Target, a DOMON-like domain-containing protein from Pseudomonadota: MRRALTRHPTTPCPAVETIEVEAGRTSRGGLALRYRLRGVLADLIVPGPAVPARMDGLWEHTCFEAFVSFGGDGYLEFNVAPSGRWAAYRFEGYRKGMAPFETDPPRIEVEAGASQLDVRVDLALPEAGPVRLGLTAVIEAADGGLSYWALAHPPGPPDFHRAETRVLAL

Starting design, an 81-residue minibinder: NPELEFVQASTEATLLAVERGFKTFEEFVAAAKEKGLDKILNEADFKHIFKLFEAYKARKAEIAAIEAGMTPDEVAKHRRR

Modelled complex:
């Protein structure tokens, strides 16, 4: 299935026209995600390729994210940078009980063109069954502006951790 | 592909500026020329990139000033998304 991310109205980013996302299940029960950004890539800060590794703080720069709930108050957060660096966390409830989530490294493939950035991610999940999924992005522009993109924005400032952002059922 | 070459050169110039933190346009252009970026980028391109970089510096300095009086917990809350 395919959707567009919505930019939070308080965080302008004229360099980005659209961010489209696709989400599905892998044959092993994980998630197959795709983020396609179209825009003026010359006016963005997009981290170049690095040695793949877990790294904290990726969301302070251009970063694609997934928030996964299995029906309770807890959820997982996955961060994927265009460099191939990644992070995973678990929460016991809304912004509570945050801890590193031990998981197989995601498979990450990145292609950059003149006007498109295409990021494909395969994520392992710790259990089978239906999930609620929120897909988001943080985009850093060359002027230092950060914009926040999600499938849905609850009222107020950007907040990707709100359950209202997890609008996809897979 | 000339458009792709432009984007790659522009991105490299932007990252150079962010990494090095040049104070003047002339210093930025000199460093970019040492990397051969002027083979693809013209003066108007360098001016555009440097203007964005000046905005970048101003924004980072503003954030740093705001956060200078905060505890680590307050900084974390300030940066949340």
């Amino acid at each position: 299935m395919r959707r567009a991310l919505t930019r939070h109205p308080t965080t302008p980013c004229p360099a980005v026209e659209t961010i489209e996302v696709e989400a599905g299940r892998t044959s092993r029960g994980g998630l197959a995600l795709r983020y396609r950004l179209r825009g003026v890539l010359a006016d963005l800060i997009v981290p170049g390729p690095a040695v793949p590794a877990r790294m904290d703080g990726l969301w302070e720069h251009t970063c694609f994210e997934a928030f996964v709930s299995f029906g309770g108050d807890g959820y997982l957060e996955f961060n994927v940078a265009p460099s191939g660096r990644w992070a995973a966390y678990r929460f016991e409830g809304y912004r509570k009980g945050m801890a590193p989530f031990e998981t197989d490294p995601p498979r990450i493939e990145v292609e950059a063109g003149a006007s498109q950035l295409d990021v494909r991610v395969d994520l392992a999940l710790p259990e089978a069954g239906p999930v609620r999924l929120g897909l988001t992005a943080v985009i850093e522009a060359a002027d230092g502006g950060l914009s926040y993109w999600a499938l849905a924005h609850p009222p107020g400032p950007p907040d990707f951790h709100r359950a209202e952002t997890r609008v996809l059922a897979l | 592909n000339p458009e792709l070459e432009f984007v790659q050169a522009s991105t490299e110039a932007t990252l150079l500026a962010v990494e090095r933190g040049f104070k003047t346009f002339e210093e930025f252009v000199a460093a970019a020329k040492e990397k051969g970026l002027d083979k693809i980028l013209n003066e108007a391109d360098f001016k555009h990139i440097f203007k964005l970089f000046e905005a970048y510096k101003a924004r980072k300095a503003e954030i740093a000033a705001i956060e200078a009086g905060m505890t680590p917990d307050e900084v974390a809350k300030h940066r949340r998304r």

The binder's first and third helices lie against target loops around Asp43, Gly113 and Asp143. Its C-terminal tail reaches a patch where the target's aromatic Trp59, Tyr148 and Phe160 mix with acidic Glu60, Glu65 and Glu77. Every structure and binding effect here is computed, not measured. Each variant is made from the best design so far and compared with it.

## Variant 1

What is your estimate: do L4N and R59Y strengthen, weaken or preserve binding? They weaken it greatly, by this prediction. The binder's Leu4 rests on target Gly113, and its Arg59 on target Gly144 and Gly145. The variant has no reliable placement on the target, and neither replacement can be blamed alone.

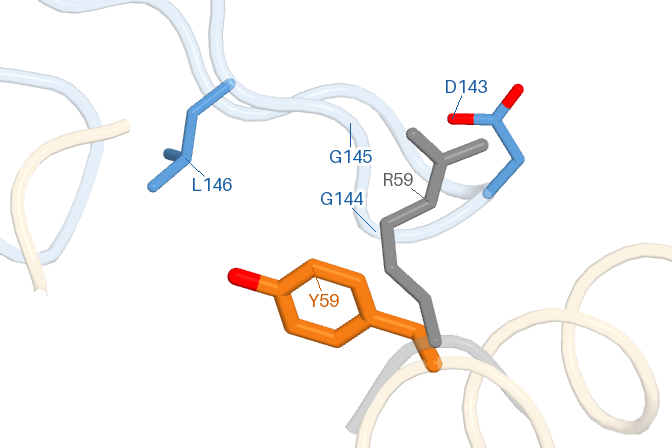
R59Y overlaid on the earlier pose near target Gly144 and Gly145, with the old side chain gray, the new one orange and target residues blue. Dashes in these pictures mark polar contacts in a single prediction; the text counts only contacts that most of the models share.

## Variant 2

After Y56V, how well does the binder bind? Probably far less well. Its Tyr56, in helix 3, lies against target Ile45, Asp143 and Gly144 and shares a backbone hydrogen bond with that aspartate. With valine, the docking becomes uncertain, perhaps because a short, branched side chain cannot cover the same surface.

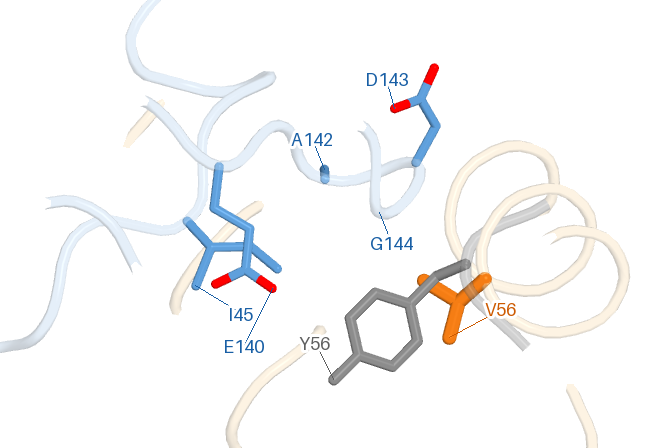
Y56V overlaid on the earlier pose near target Ile45, Asp143 and Gly144.

## Variant 3

If T11K and F53L are made, does binding suffer? Yes, severely, in the prediction. The binder's Thr11 only grazes target Leu41, as its Phe53 does target Ala142. Such light contacts do not explain why the variant finds no dependable pose.

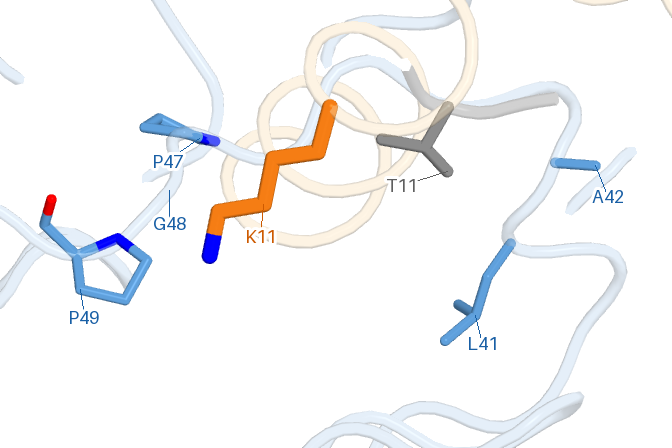
T11K overlaid on the earlier pose near target Leu41, Ala42 and Pro47.

## Variant 4

Could L52H with K60E weaken the interaction? Yes, a large loss is expected. In binder helix 3, Leu52 fits against target Asp43, Ala142 and Asp143, while Lys60 forms a salt bridge with target Glu140. The variant's position is unresolved. Its new glutamate might repel Glu140, though losing the nonpolar leucine could matter as much.

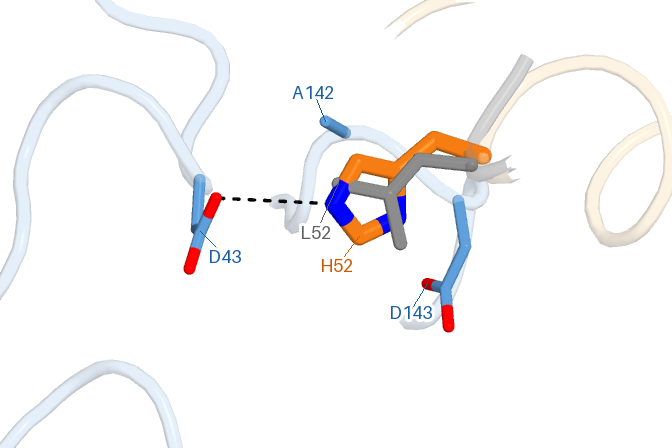
L52H beside target Asp43, Ala142 and Asp143.

## Variant 5

Suppose the best design so far acquires L4V and L15Y, both in helix 1: which way does binding move? Steeply downward, most likely. The binder's Val4 still meets target Gly113, but its Tyr15 has no lasting partner where leucine brushed target Ile45. Binder Val7 gains target Leu41, and binder Leu52 loses target Asp143. These small shifts leave the size of the drop unexplained.

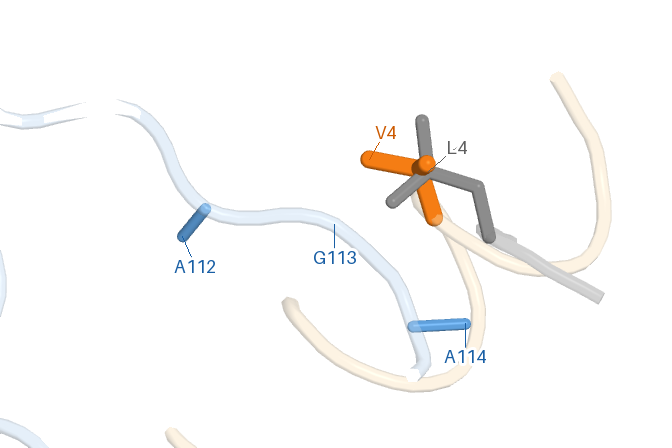
L4V beside target Ala112, Gly113 and Ala114.

## Variant 6

Can you order A55K without worrying about losing binding? Yes, as far as prediction goes: binding should improve. Like alanine, the lysine in helix 3 leans on target Asp143, and its positive charge plausibly suits that acidic neighbor, although no salt bridge appears.

Binder Phe6, Val7 and Leu15 gain contacts with target Ala42, Leu41 and Ile45, respectively. Binder Tyr56 loses target Ile45, and the salt bridges to target Glu60 and Glu140 disappear. A55K is carried forward.

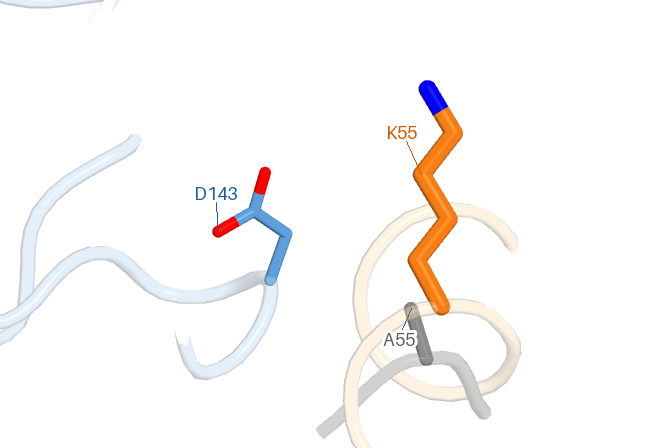
A55K beside target Asp143.

## Variant 7

Would you expect F53I to strengthen, weaken or preserve binding? It weakens it sharply, by this estimate, leaving no trustworthy pose. The binder's Phe53 hardly reaches target Ala142, so its ring may matter more for supporting the binder's own fold.

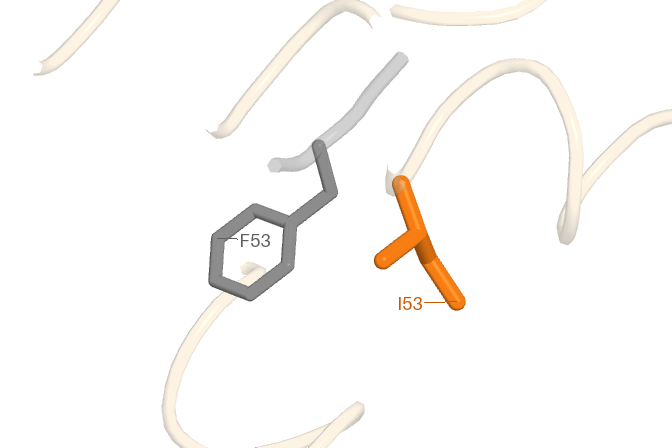
F53I overlaid on the earlier pose, with no target residue close enough to draw.

## Variant 8

With L52F in place, how well does the design bind? Probably much less well. The binder's Leu52 sits among target Asp43, Ala142 and Asp143, where two loops approach each other. Phenylalanine gives no settled complex, suggesting that its rigid ring is too bulky there.

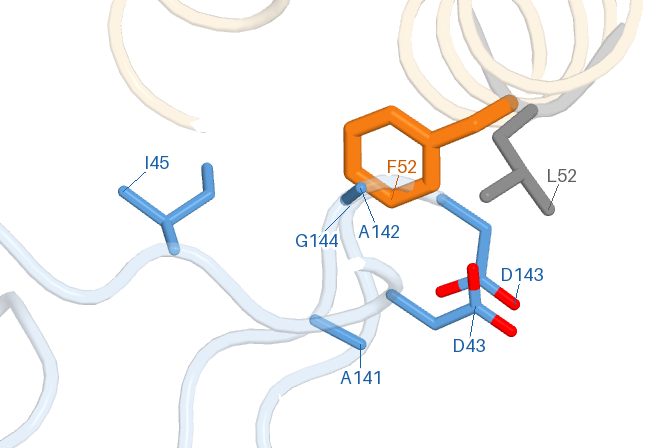
L52F overlaid on the earlier pose near target Asp43, Ala142 and Asp143.

## Variant 9

Would binding suffer from T14K? Yes, it is predicted to suffer badly. The binder's Thr14, in helix 1, nestles against target Ile45 and Ala142. A long, charged lysine probably fits poorly by these nonpolar side chains, and the variant cannot be placed reliably.

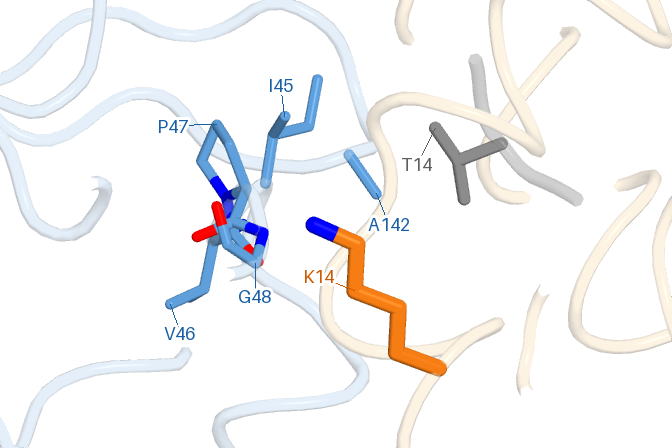
T14K overlaid on the earlier pose near target Ile45 and Ala142.

## Variant 10

Could T11L weaken the interaction? Unlikely; it is expected to strengthen it. In the best design so far, Thr11 touches target Ile45 and hydrogen-bonds to the backbone of target Val46. Leucine gives up that bond and packs against Val46, which suggests that this stretch rewards nonpolar contact.

Binder Leu4, Leu15 and Tyr56 pick up target Gly113, Pro47 and Ile45, respectively. Binder Thr14 and Leu15 release target Ile45, and binder Phe6 releases target Ala42. T11L is kept alongside A55K.

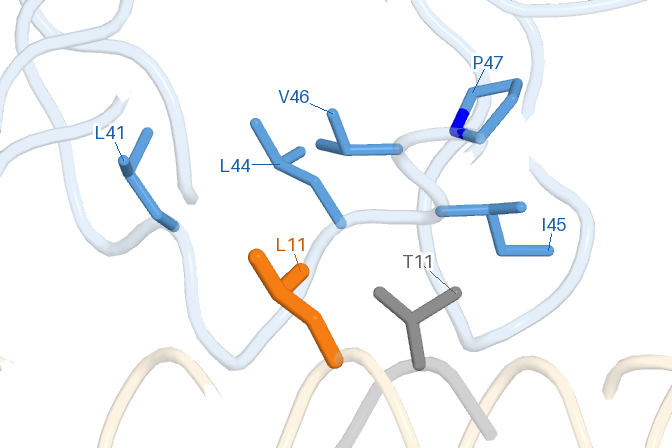
T11L beside target Leu41, Ile45 and Val46.

## Variant 11

If the design takes on T14L, where does binding go? Far downward, most likely. The binder's Thr14 now rests on target Ala142, and with leucine no convincing pose emerges. Since lysine also fares poorly here, limited room is a likelier explanation than charge alone.

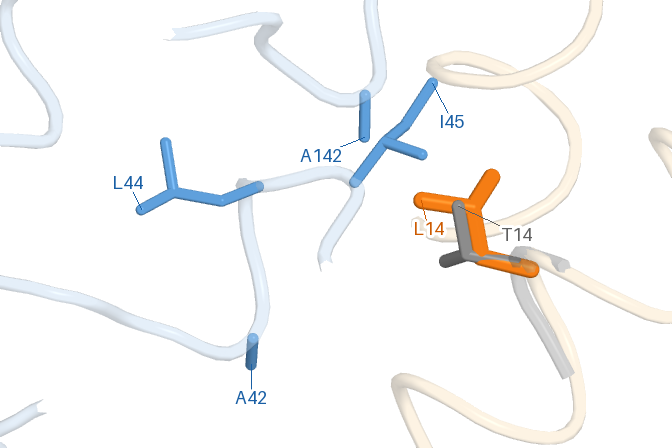
T14L overlaid on the earlier pose near target Ile45 and Ala142.

## Variant 12

Can you order L15Y with K55A and count on keeping binding? No, binding likely drops. The binder's Leu15 touches target Val46 and Pro47, whereas tyrosine keeps only Pro47. Its Ala55 still meets target Asp143, but without a positive charge. Despite some new contacts elsewhere, binder Arg80 loses target Trp59 and its salt bridge to target Glu77. Either replacement could be responsible.

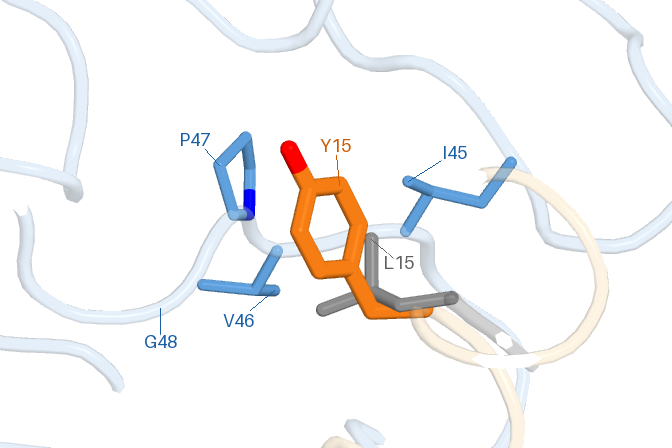
L15Y beside target Ile45, Val46 and Pro47.

## Variant 13

Do you reckon F6R and R79Q strengthen, weaken or preserve binding? They weaken it a great deal, by this estimate. The binder's Phe6 only skims target Ala42, but its Arg79, in helix 4, lies on target Trp59 and pairs with target Glu60. Glutamine cannot form that salt bridge, which may contribute, though the pose is uncertain and the two effects cannot be separated.

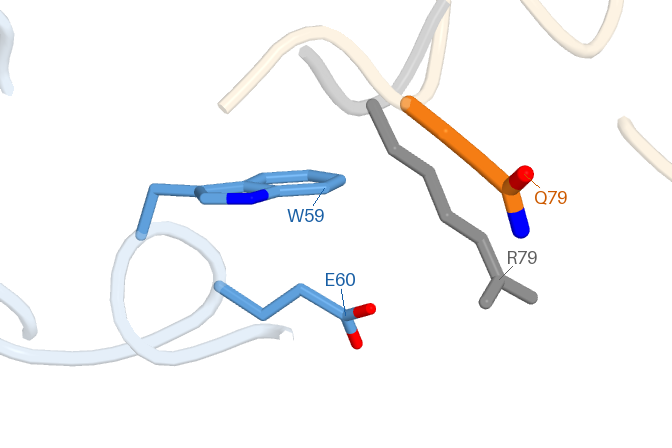
R79Q overlaid on the earlier pose near target Trp59 and Glu60.

## Variant 14

How well does the binder hold on after L11N? Probably far less well. Its Leu11 packs against target Val46, while asparagine makes only glancing contact with target Leu41, Leu44 and Val46. A polar amide seems poorly matched to this nonpolar patch, consistent with leucine's advantage over threonine.

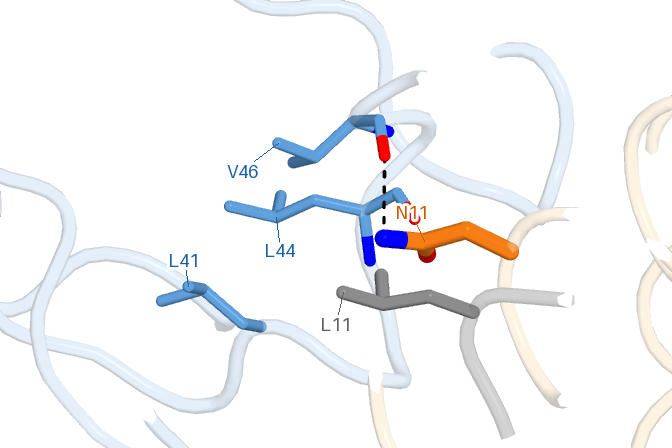
L11N beside target Leu41, Leu44 and Val46.

## Variant 15

If S10M and R79F are made, does binding suffer? Yes, the computed loss is large, with no well-defined docking. Methionine may crowd the spot where the binder's small Ser10 meets target Ala42, and phenylalanine cannot replace the salt bridge from binder Arg79 to target Glu60. Neither replacement is tested alone.

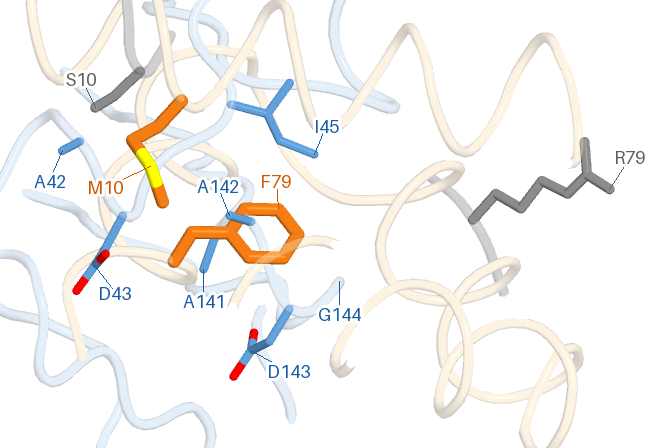
The R79F and S10M variant overlaid on the earlier pose, with target Ala42, Asp43 and Ala142.

## Variant 16

Could F53I weaken the interaction now that the binder carries Leu11? Yes, it likely weakens it greatly. Binder Phe53 still scarcely meets target Ala142, and isoleucine again leaves the placement unresolved. The interface contacts offer no explanation.

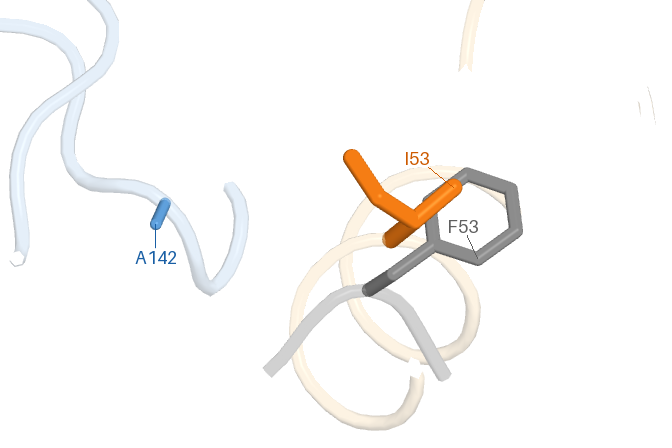
F53I overlaid on the earlier pose near target Ala142.

## Variant 17

Imagine adding T14I and R81W: which direction does binding take? Sharply downward, most likely. The binder's Ile14 keeps threonine's contact with target Ala142. Its terminal Trp81, like arginine, touches target Tyr148 and Pro158 and makes backbone hydrogen bonds with target Arg95 and Phe160; it also reaches target Pro157. Binder Leu52 loses target Asp143. Crowding at position 14 or lost charge near the acidic patch could matter, but the contacts do not settle it.

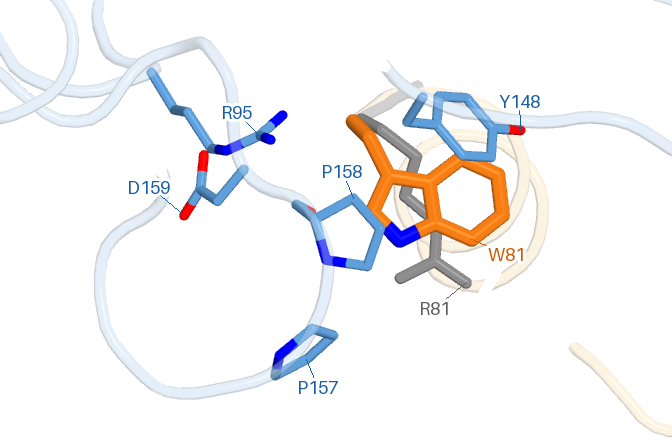
R81W beside target Arg95, Tyr148, Pro157 and Pro158.

## Variant 18

Can you order A31G with R80Q without fear of losing binding? Yes, binding is predicted to improve. Binder position 31, in helix 2, has no persistent target contact before or after. The binder's Arg80 touches target Trp59 and pairs with target Glu77; glutamine instead lies against target Arg95, and binder Arg81 gains a hydrogen bond to target His161. A neutral side chain may sit more easily by the positive Arg95, though the glycine could also contribute. Both replacements are kept.

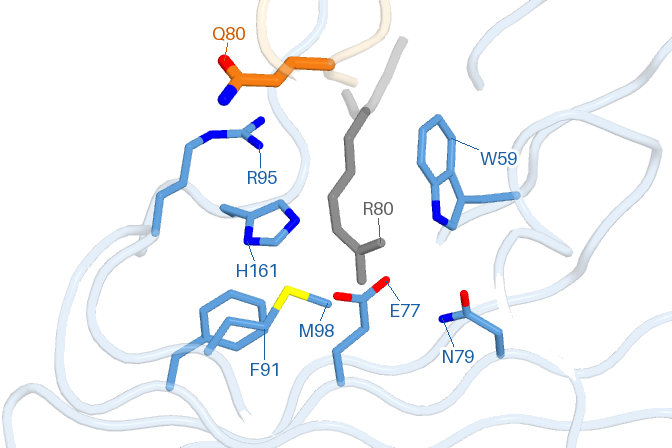
R80Q beside target Trp59, Glu77, Arg95 and His161.

## What the predictions favor

The best design overall carries T11L, A31G, A55K and R80Q, and is predicted to bind far better than the start: NPELEFVQASLEATLLAVERGFKTFEEFVAGAKEKGLDKILNEADFKHIFKLFEKYKARKAEIAAIEAGMTPDEVAKHRQR

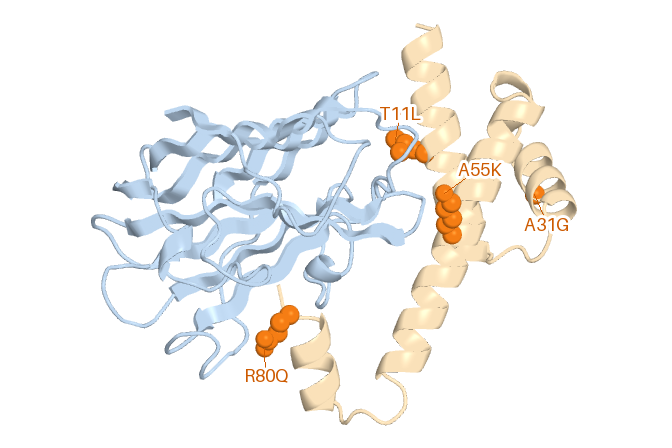
The final complex, with the target pale blue, the binder pale orange and side chains that differ from the start as orange spheres.

In binder helix 1, the predictions favor leucine at position 11 against target Val46, and compact threonine at 14 against target Ala142. They disfavor a polar residue at 11 and extra bulk at 14. Binder Leu4, Val7, Ser10 and Leu15 extend this face, though none is tested alone.

In helix 3, they favor the binder's Leu52, positive Lys55 and aromatic Tyr56 around target Asp143, with binder His48, Arg59 and Lys60 supplying hydrogen bonds and a salt bridge. They argue against phenylalanine at 52, valine at 56 and removing the ring at 53, however little it touches the target.

At the tail, the favored binder has a neutral Gln80 beside target Arg95, flanked by two arginines. Its Arg79 pairs with target Glu60, while its Arg81 lies among the target's aromatic rings and pairs with target Glu65 and Glu77. Both arginines look worth keeping, although that evidence comes only from paired replacements.